An arginine on one helix of an archaeal phosphotyrosine protein phosphatase takes hydrogen bonds from both CDR1 and CDR3 of the nanobody we start with. This phosphatase is our target, and the site stretches from that helix to nearby strands and loops. All structures and changes in binding here come from computation, not experiment.

Target sequence: MNLLFICNYGQNRSRTGAEVFAGQGYQTRYAGIYNSNRPVTGELLAWTDKIFVFEQEQVNYIQTHWPDPEKRIFNLDISSRYCYGNPALGRLIREKAGAWL

Starting nanobody: QVQLVESGGGLVQAGGSLRLSCAASGFTFSDNVMHWYRQAPGKEREWVAAIDPNGNSTHYADSVKGRFTISRDNAKNTVYLQMNSLKPEDTAVYYCNVFLPQPDYSVTRYWGQGTQVTVSA

In silico complex, binder last:
Amino acid sequence: MNLLFICNYGQNRSRTGAEVFAGQGYQTRYAGIYNSNRPVTGELLAWTDKIFVFEQEQVNYIQTHWPDPEKRIFNLDISSRYCYGNPALGRLIREKAGAWL
Amino acid sequence: QVQLVESGGGLVQAGGSLRLSCAASGFTFSDNVMHWYRQAPGKEREWVAAIDPNGNSTHYADSVKGRFTISRDNAKNTVYLQMNSLKPEDTAVYYCNVFLPQPDYSVTRYWGQGTQVTVSA
Repeated sequence: MNLLFICNYGQNRSRTGAEVFAGQGYQTRYAGIYNSNRPVTGELLAWTDKIFVFEQEQVNYIQTHWPDPEKRIFNLDISSRYCYGNPALGRLIREKAGAWL
Repeated sequence: QVQLVESGGGLVQAGGSLRLSCAASGFTFSDNVMHWYRQAPGKEREWVAAIDPNGNSTHYADSVKGRFTISRDNAKNTVYLQMNSLKPEDTAVYYCNVFLPQPDYSVTRYWGQGTQVTVSA
């Protein structure tokens, strides 16, 4: 199962999501809606089975640029307040995204 | 080629101290969170500590808080675990660990070979 995690900058929440589920029978990738080095693309979305985002802005961005009604977008509603490497972020993502796996 | 090489393990009496090192190569060390894990015989591998890329933020499992200190030297591509007030329950193989981003948008987890720490009563 191919999982894609998307946040604004592709450096913290989405990277953490990809790390948490990597190697558990999932293939994981991450991107940012404002990251020119790891952008969201149509090819990346086509690869994905389940799309996880962290707030409504990312849902809106994806639905505007790729209006694909076949792909469900899961909004985890996790704020950007956590520093990268904070294990509380990883635990929260595992809990919320794991409910949909 | 990514390599993580732990060292500094050994036999120590309870209440003693050890300092572990993990020398890293084959990736941009200063861009990545570094972790320590441990595995006691017959148990699952458990997370011990993490340090952010700049060394400014550290995090610990409750079982080691106040006794263990993670640090890093980005000039030497090395992460450390200072272990004080050691207990027999700290006996385990200690591993350093990193997740690295790949060009295909994925991440890959890498482990070192581990270093044995044995704490005698």

Positions count straight along each chain, without antibody numbering. The arginine is the target's R15. Each variant makes one substitution in the template, the best nanobody so far.

What does V to L at position 33, in CDR1, do?

Result: The variant is a better predicted binder and becomes the template. Like valine, leucine packs against the target's Y84 and G85, and the nanobody's H59 now touches G85 too. The longer side chain may fit this loop more snugly.

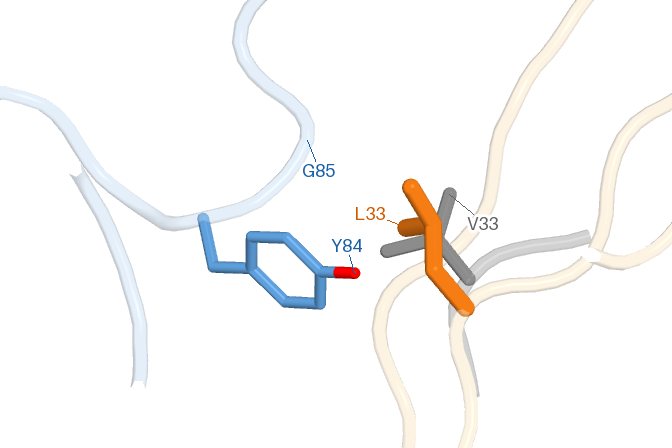
V to L at position 33 beside Y84 and G85, with the old side chain gray, the new one orange and target residues blue. Dashes in these pictures mark polar contacts in a single prediction; some don't hold up in repeat predictions, and the text doesn't count them.

How about N to W at position 32, next door?

Result: It scores far below the template. N32 hydrogen-bonds to the target's R15, whereas the tryptophan variant has no reliable modelled pose. A bulky ring probably cannot replace a small amide that accepts a bond from arginine.

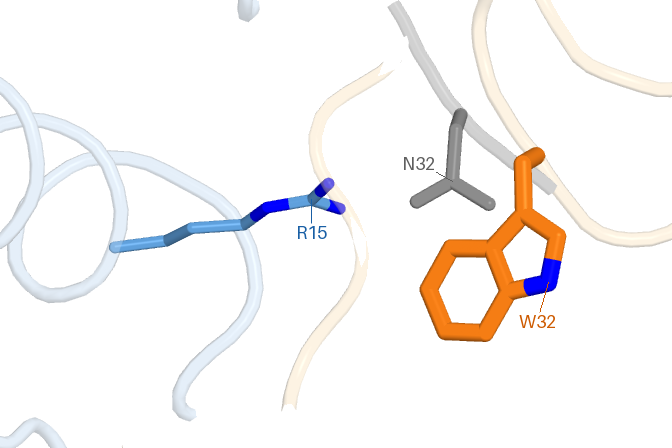
N to W at position 32, with the target's R15.

What follows from D to K at position 104, in CDR3?

Result: This is a poorer predicted binder. The backbone hydrogen bond to the target's R29 survives, but the nanobody's P101 loses contact with the target's Y30. Swapping a negative charge for a positive one beside an arginine plausibly brings repulsion.

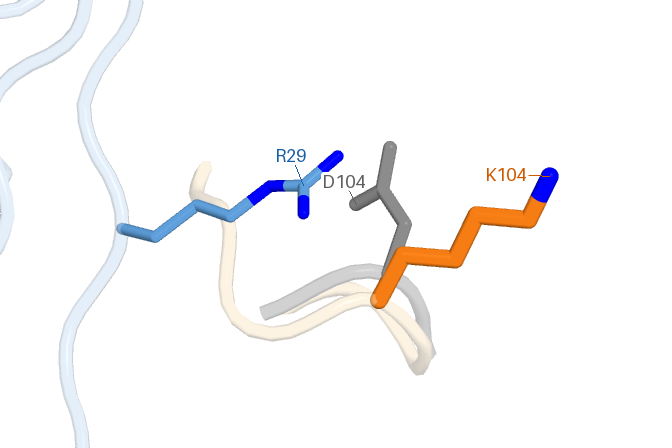
D to K at position 104, with the target's R29.

And Y to W at position 105, also in CDR3?

Result: The two score about level, so tyrosine stays. Y105 lies against the target's R29, A31, R38, P39 and L44, pairs backbone to backbone with Y30, and hydrogen-bonds to R38 and the backbone of P39. Tryptophan keeps all of this, suggesting that either flat aromatic side chain suits the spot.

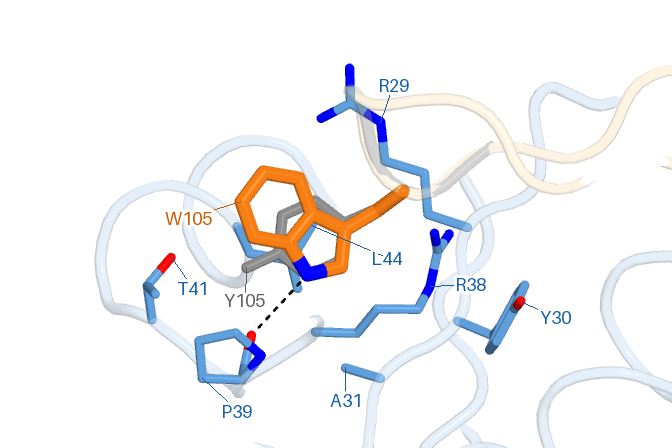
Y to W at position 105, among target residues including R29, Y30, R38 and P39.

What comes of A to I at position 50, in CDR2?

Result: The variant scores above the template and replaces it. Alanine only grazes the target's G85, while isoleucine packs against it, although the nanobody's H59 gives up its own contact there. Glycine has no side chain, which likely leaves room for a larger hydrophobic neighbor.

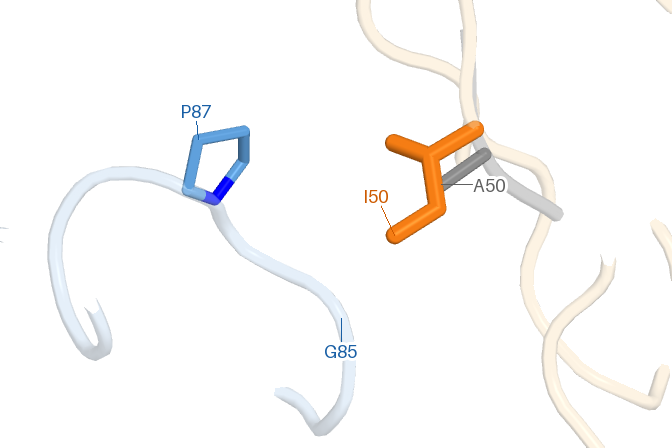
A to I at position 50, with the target's G85 and P87.

How does S to W at position 106, in CDR3, fare?

Result: It is a much poorer predicted binder. Serine just brushes the target's T28, R29 and R38, and with tryptophan the complex cannot be modelled with confidence. There may be too little space for the rings.

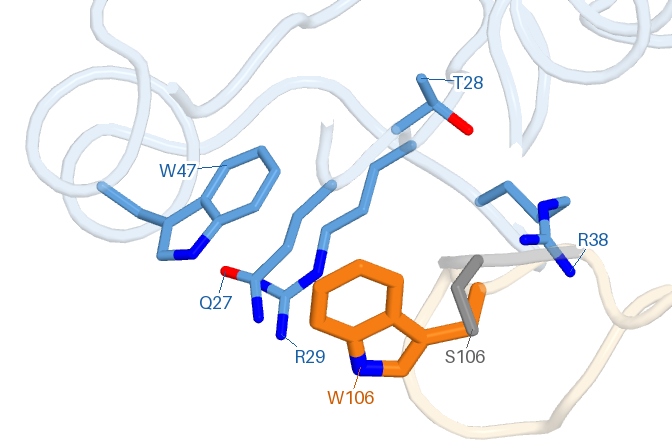
S to W at position 106, near target residues including T28, R29 and R38.

What about P to T at position 101, earlier in that loop?

Result: Threonine scores well below proline. In the template, P101 rests against the target's R15 and Y30, but the variant yields no dependable pose. Proline restricts the backbone, so it may hold CDR3 in shape as well as touch the target.

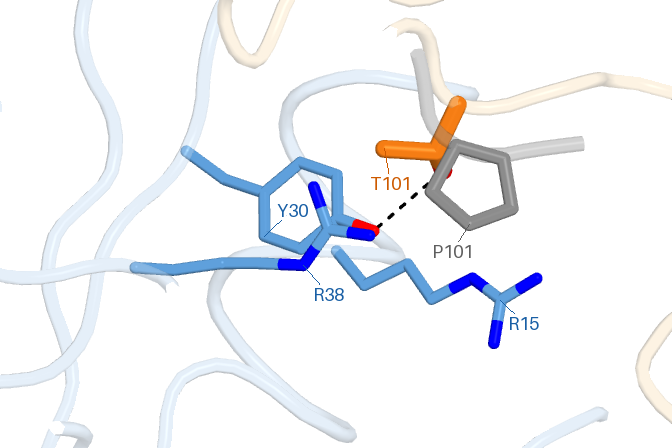
P to T at position 101, with the target's R15, Y30 and R38.

Where does Y to R at position 105 lead?

Result: The variant falls far below the template. Arginine keeps the backbone pairing with the target's Y30 and the bond to P39, but loses the packing on R29 and A31 and the bond to R38. Elsewhere, the nanobody's P101 leaves Y30, and its D104 gains a salt bridge to R29. A flexible, positive side chain seems a poor substitute for a ring among the target's arginines.

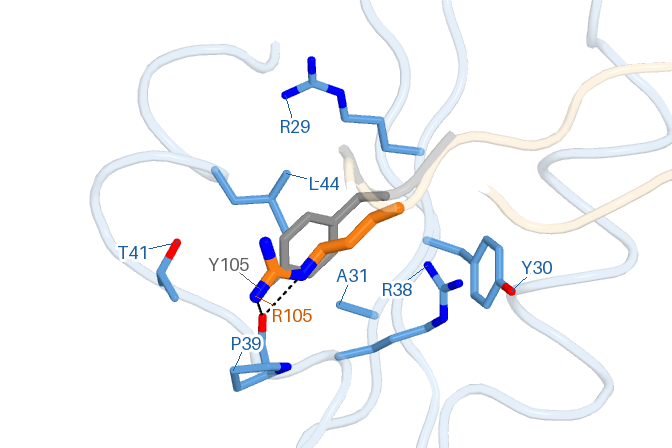
Y to R at position 105, among target residues including R29, A31, R38 and P39.

What happens with P to L at position 101?

Result: This too is a far poorer predicted binder. No trustworthy pose emerges to show whether leucine reaches the target's R15 and Y30 as proline does. With polar and hydrophobic replacements faring alike, proline's ring is probably what matters.

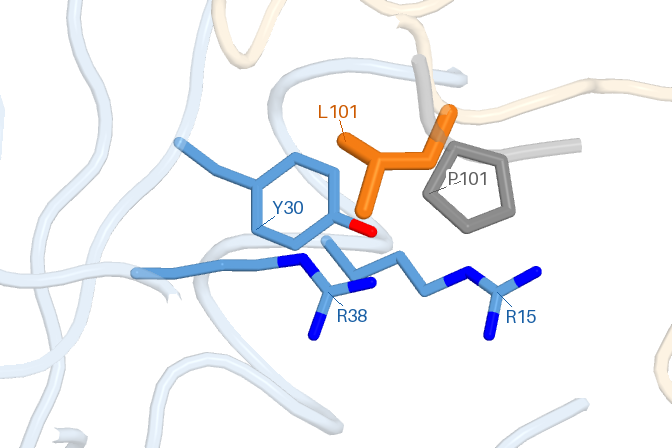
P to L at position 101, with the target's R15, Y30 and R38.

What is the effect of S to T at position 106?

Result: The variant scores far lower than the template. Threonine adds only a methyl group, yet the placement of the nanobody becomes uncertain. Serine's faint contacts with the target's T28, R29 and R38 do not explain this, though tight space or a backbone preference could account for both threonine and tryptophan.

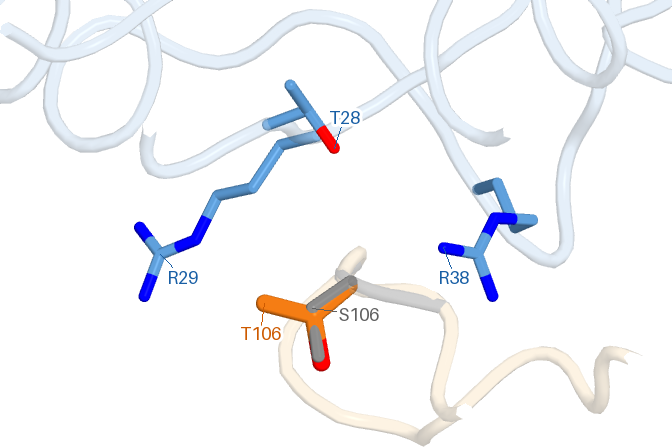
S to T at position 106, with the target's T28, R29 and R38.

What does L to V at position 100, in CDR3, bring?

Result: It is a far better predicted binder and takes over as the template. Leucine hardly reaches the target's R15, and valine makes no consistent contact at all, so contacts do not explain the gain. The shorter, branched side chain may favor a loop shape that fits the site.

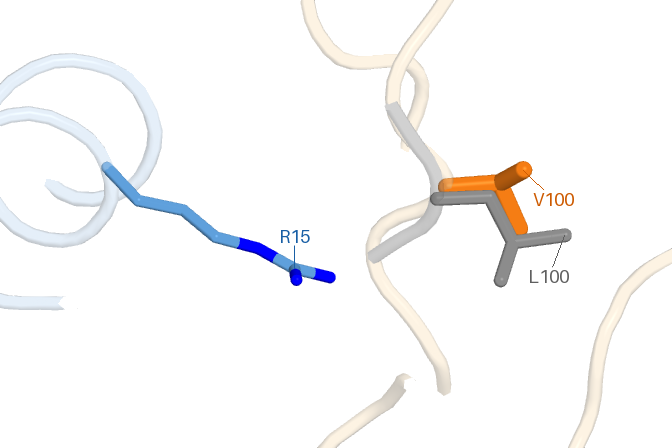
L to V at position 100, with the target's R15.

How does L to Y at position 33 compare?

Result: Tyrosine scores well below leucine. It still meets the target's Y84 but no longer G85. The nanobody also loses the bond from N32 to R15 and the packing of P53 on Y84 and H59 on P87. The large ring may push this face of the nanobody out of position.

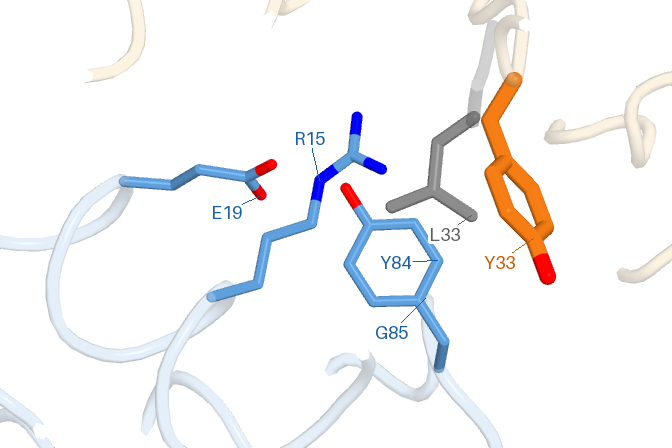
L to Y at position 33, with the target's R15, E19, Y84 and G85.

And L to A at position 33?

Result: Predicted binding is about unchanged, and leucine is kept. Alanine holds on to the target's Y84 and drops G85. Leucine's earlier advantage over valine is therefore hard to put down to size alone, although that comparison used a different template.

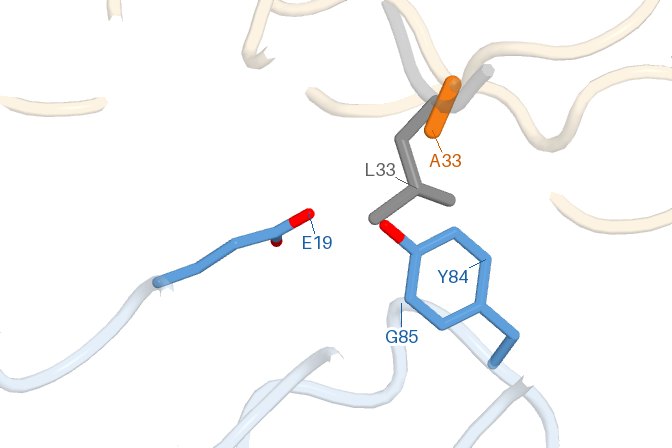
L to A at position 33, with the target's E19, Y84 and G85.

What about D to S at position 31, in CDR1?

Result: The variant scores much the same, and the template stands. Both residues bond to the target's R15 through their backbone, which may be why the side chain matters little. The nanobody's F99 loses its own backbone bond to R15 at no evident cost.

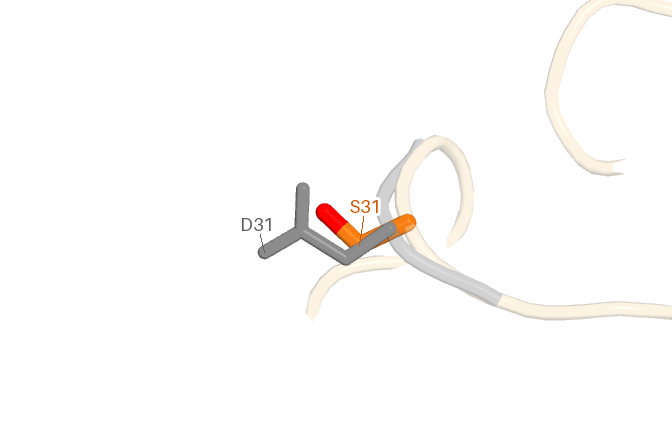
D to S at position 31, with no target residue near enough to draw.

What does F to N at position 99, in CDR3, do?

Result: It makes a much poorer predicted binder. Asparagine still lies against the target's E19, but phenylalanine's backbone bond to R15 is gone, and the nanobody's V107 slips off the target's A18. Since the previous variant tolerated losing that bond, the missing ring is the likelier cause.

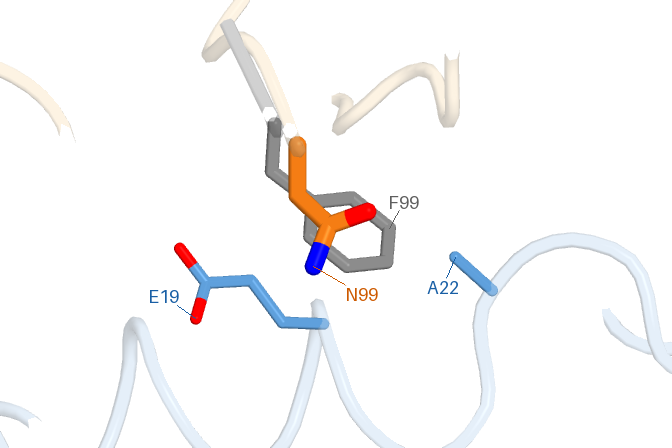
F to N at position 99, with the target's E19 and A22.

How does Y to G at position 105 turn out?

Result: Glycine scores far below tyrosine, and no convincing pose remains. It has no side chain to fill the space bordered by the target's R29, A31, R38, P39 and L44, and it may also loosen the backbone that pairs with Y30.

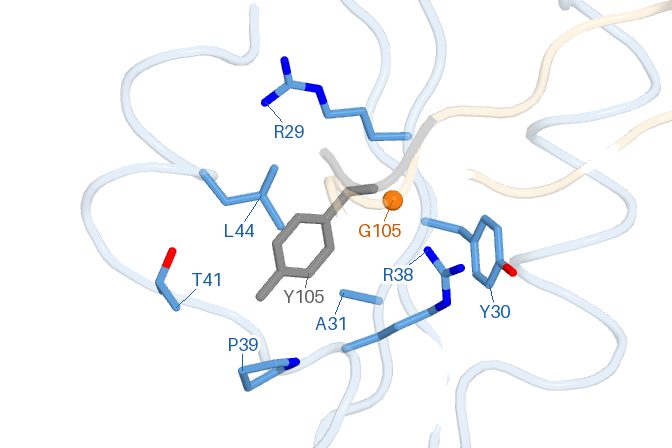
Y to G at position 105, among target residues including Y30, R38, P39 and L44.

What comes of F to Y at position 99?

Result: The variant roughly ties with the template, which keeps phenylalanine. Tyrosine packs on the target's E19 and hydrogen-bonds to its backbone, while the bond to R15 disappears. This supports the idea that the aromatic ring is the important feature.

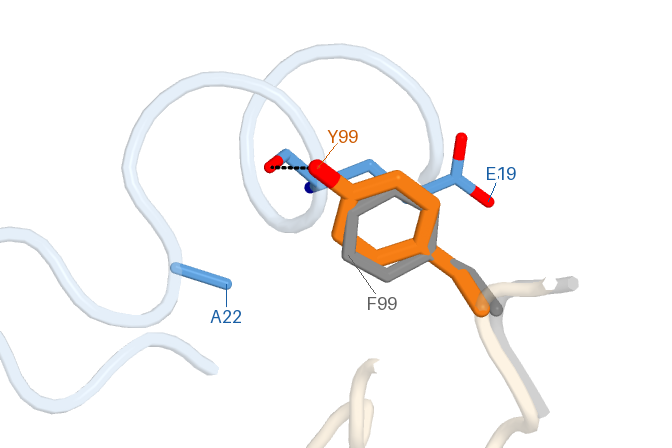
F to Y at position 99, with the target's E19 and A22.

The best design combines V to L at position 33, A to I at position 50 and L to V at position 100. It is a far better predicted binder than the starting nanobody, with a confidently modelled interface.

Final nanobody: QVQLVESGGGLVQAGGSLRLSCAASGFTFSDNLMHWYRQAPGKEREWVAIIDPNGNSTHYADSVKGRFTISRDNAKNTVYLQMNSLKPEDTAVYYCNVFVPQPDYSVTRYWGQGTQVTVSA

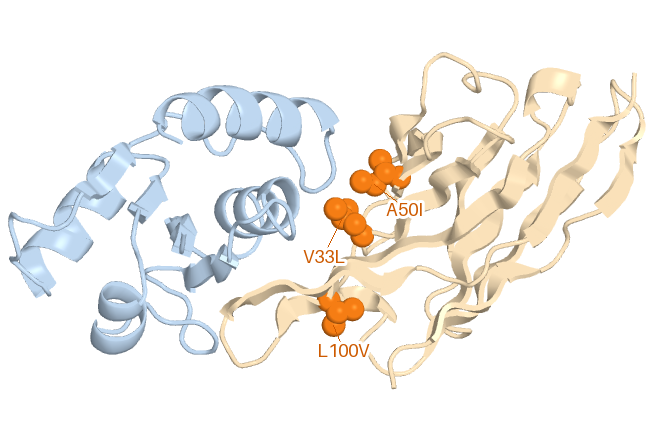
The final complex, with the target pale blue, the nanobody pale orange and the side chains that differ from the start as orange spheres.

So what does this target want? In CDR3, the predictions favor a large aromatic at position 105, Y or W, against the surface around the target's R38 and P39, and F or Y at position 99 against its E19. They favor proline at position 101, serine at 106 and valine over leucine at 100, perhaps for loop shape.

In CDR1 and CDR2, they favor asparagine at position 32 for the target's R15, and nonaromatic hydrophobic side chains against its Y84 and G85: L or A at position 33, and I at 50. Position 31 accepts D or S.

The predictions argue against bulky rings at nanobody positions 32 and 33, positive charge at 104 or 105, removing the rings at 99, 101 or 105, and even a small enlargement at 106.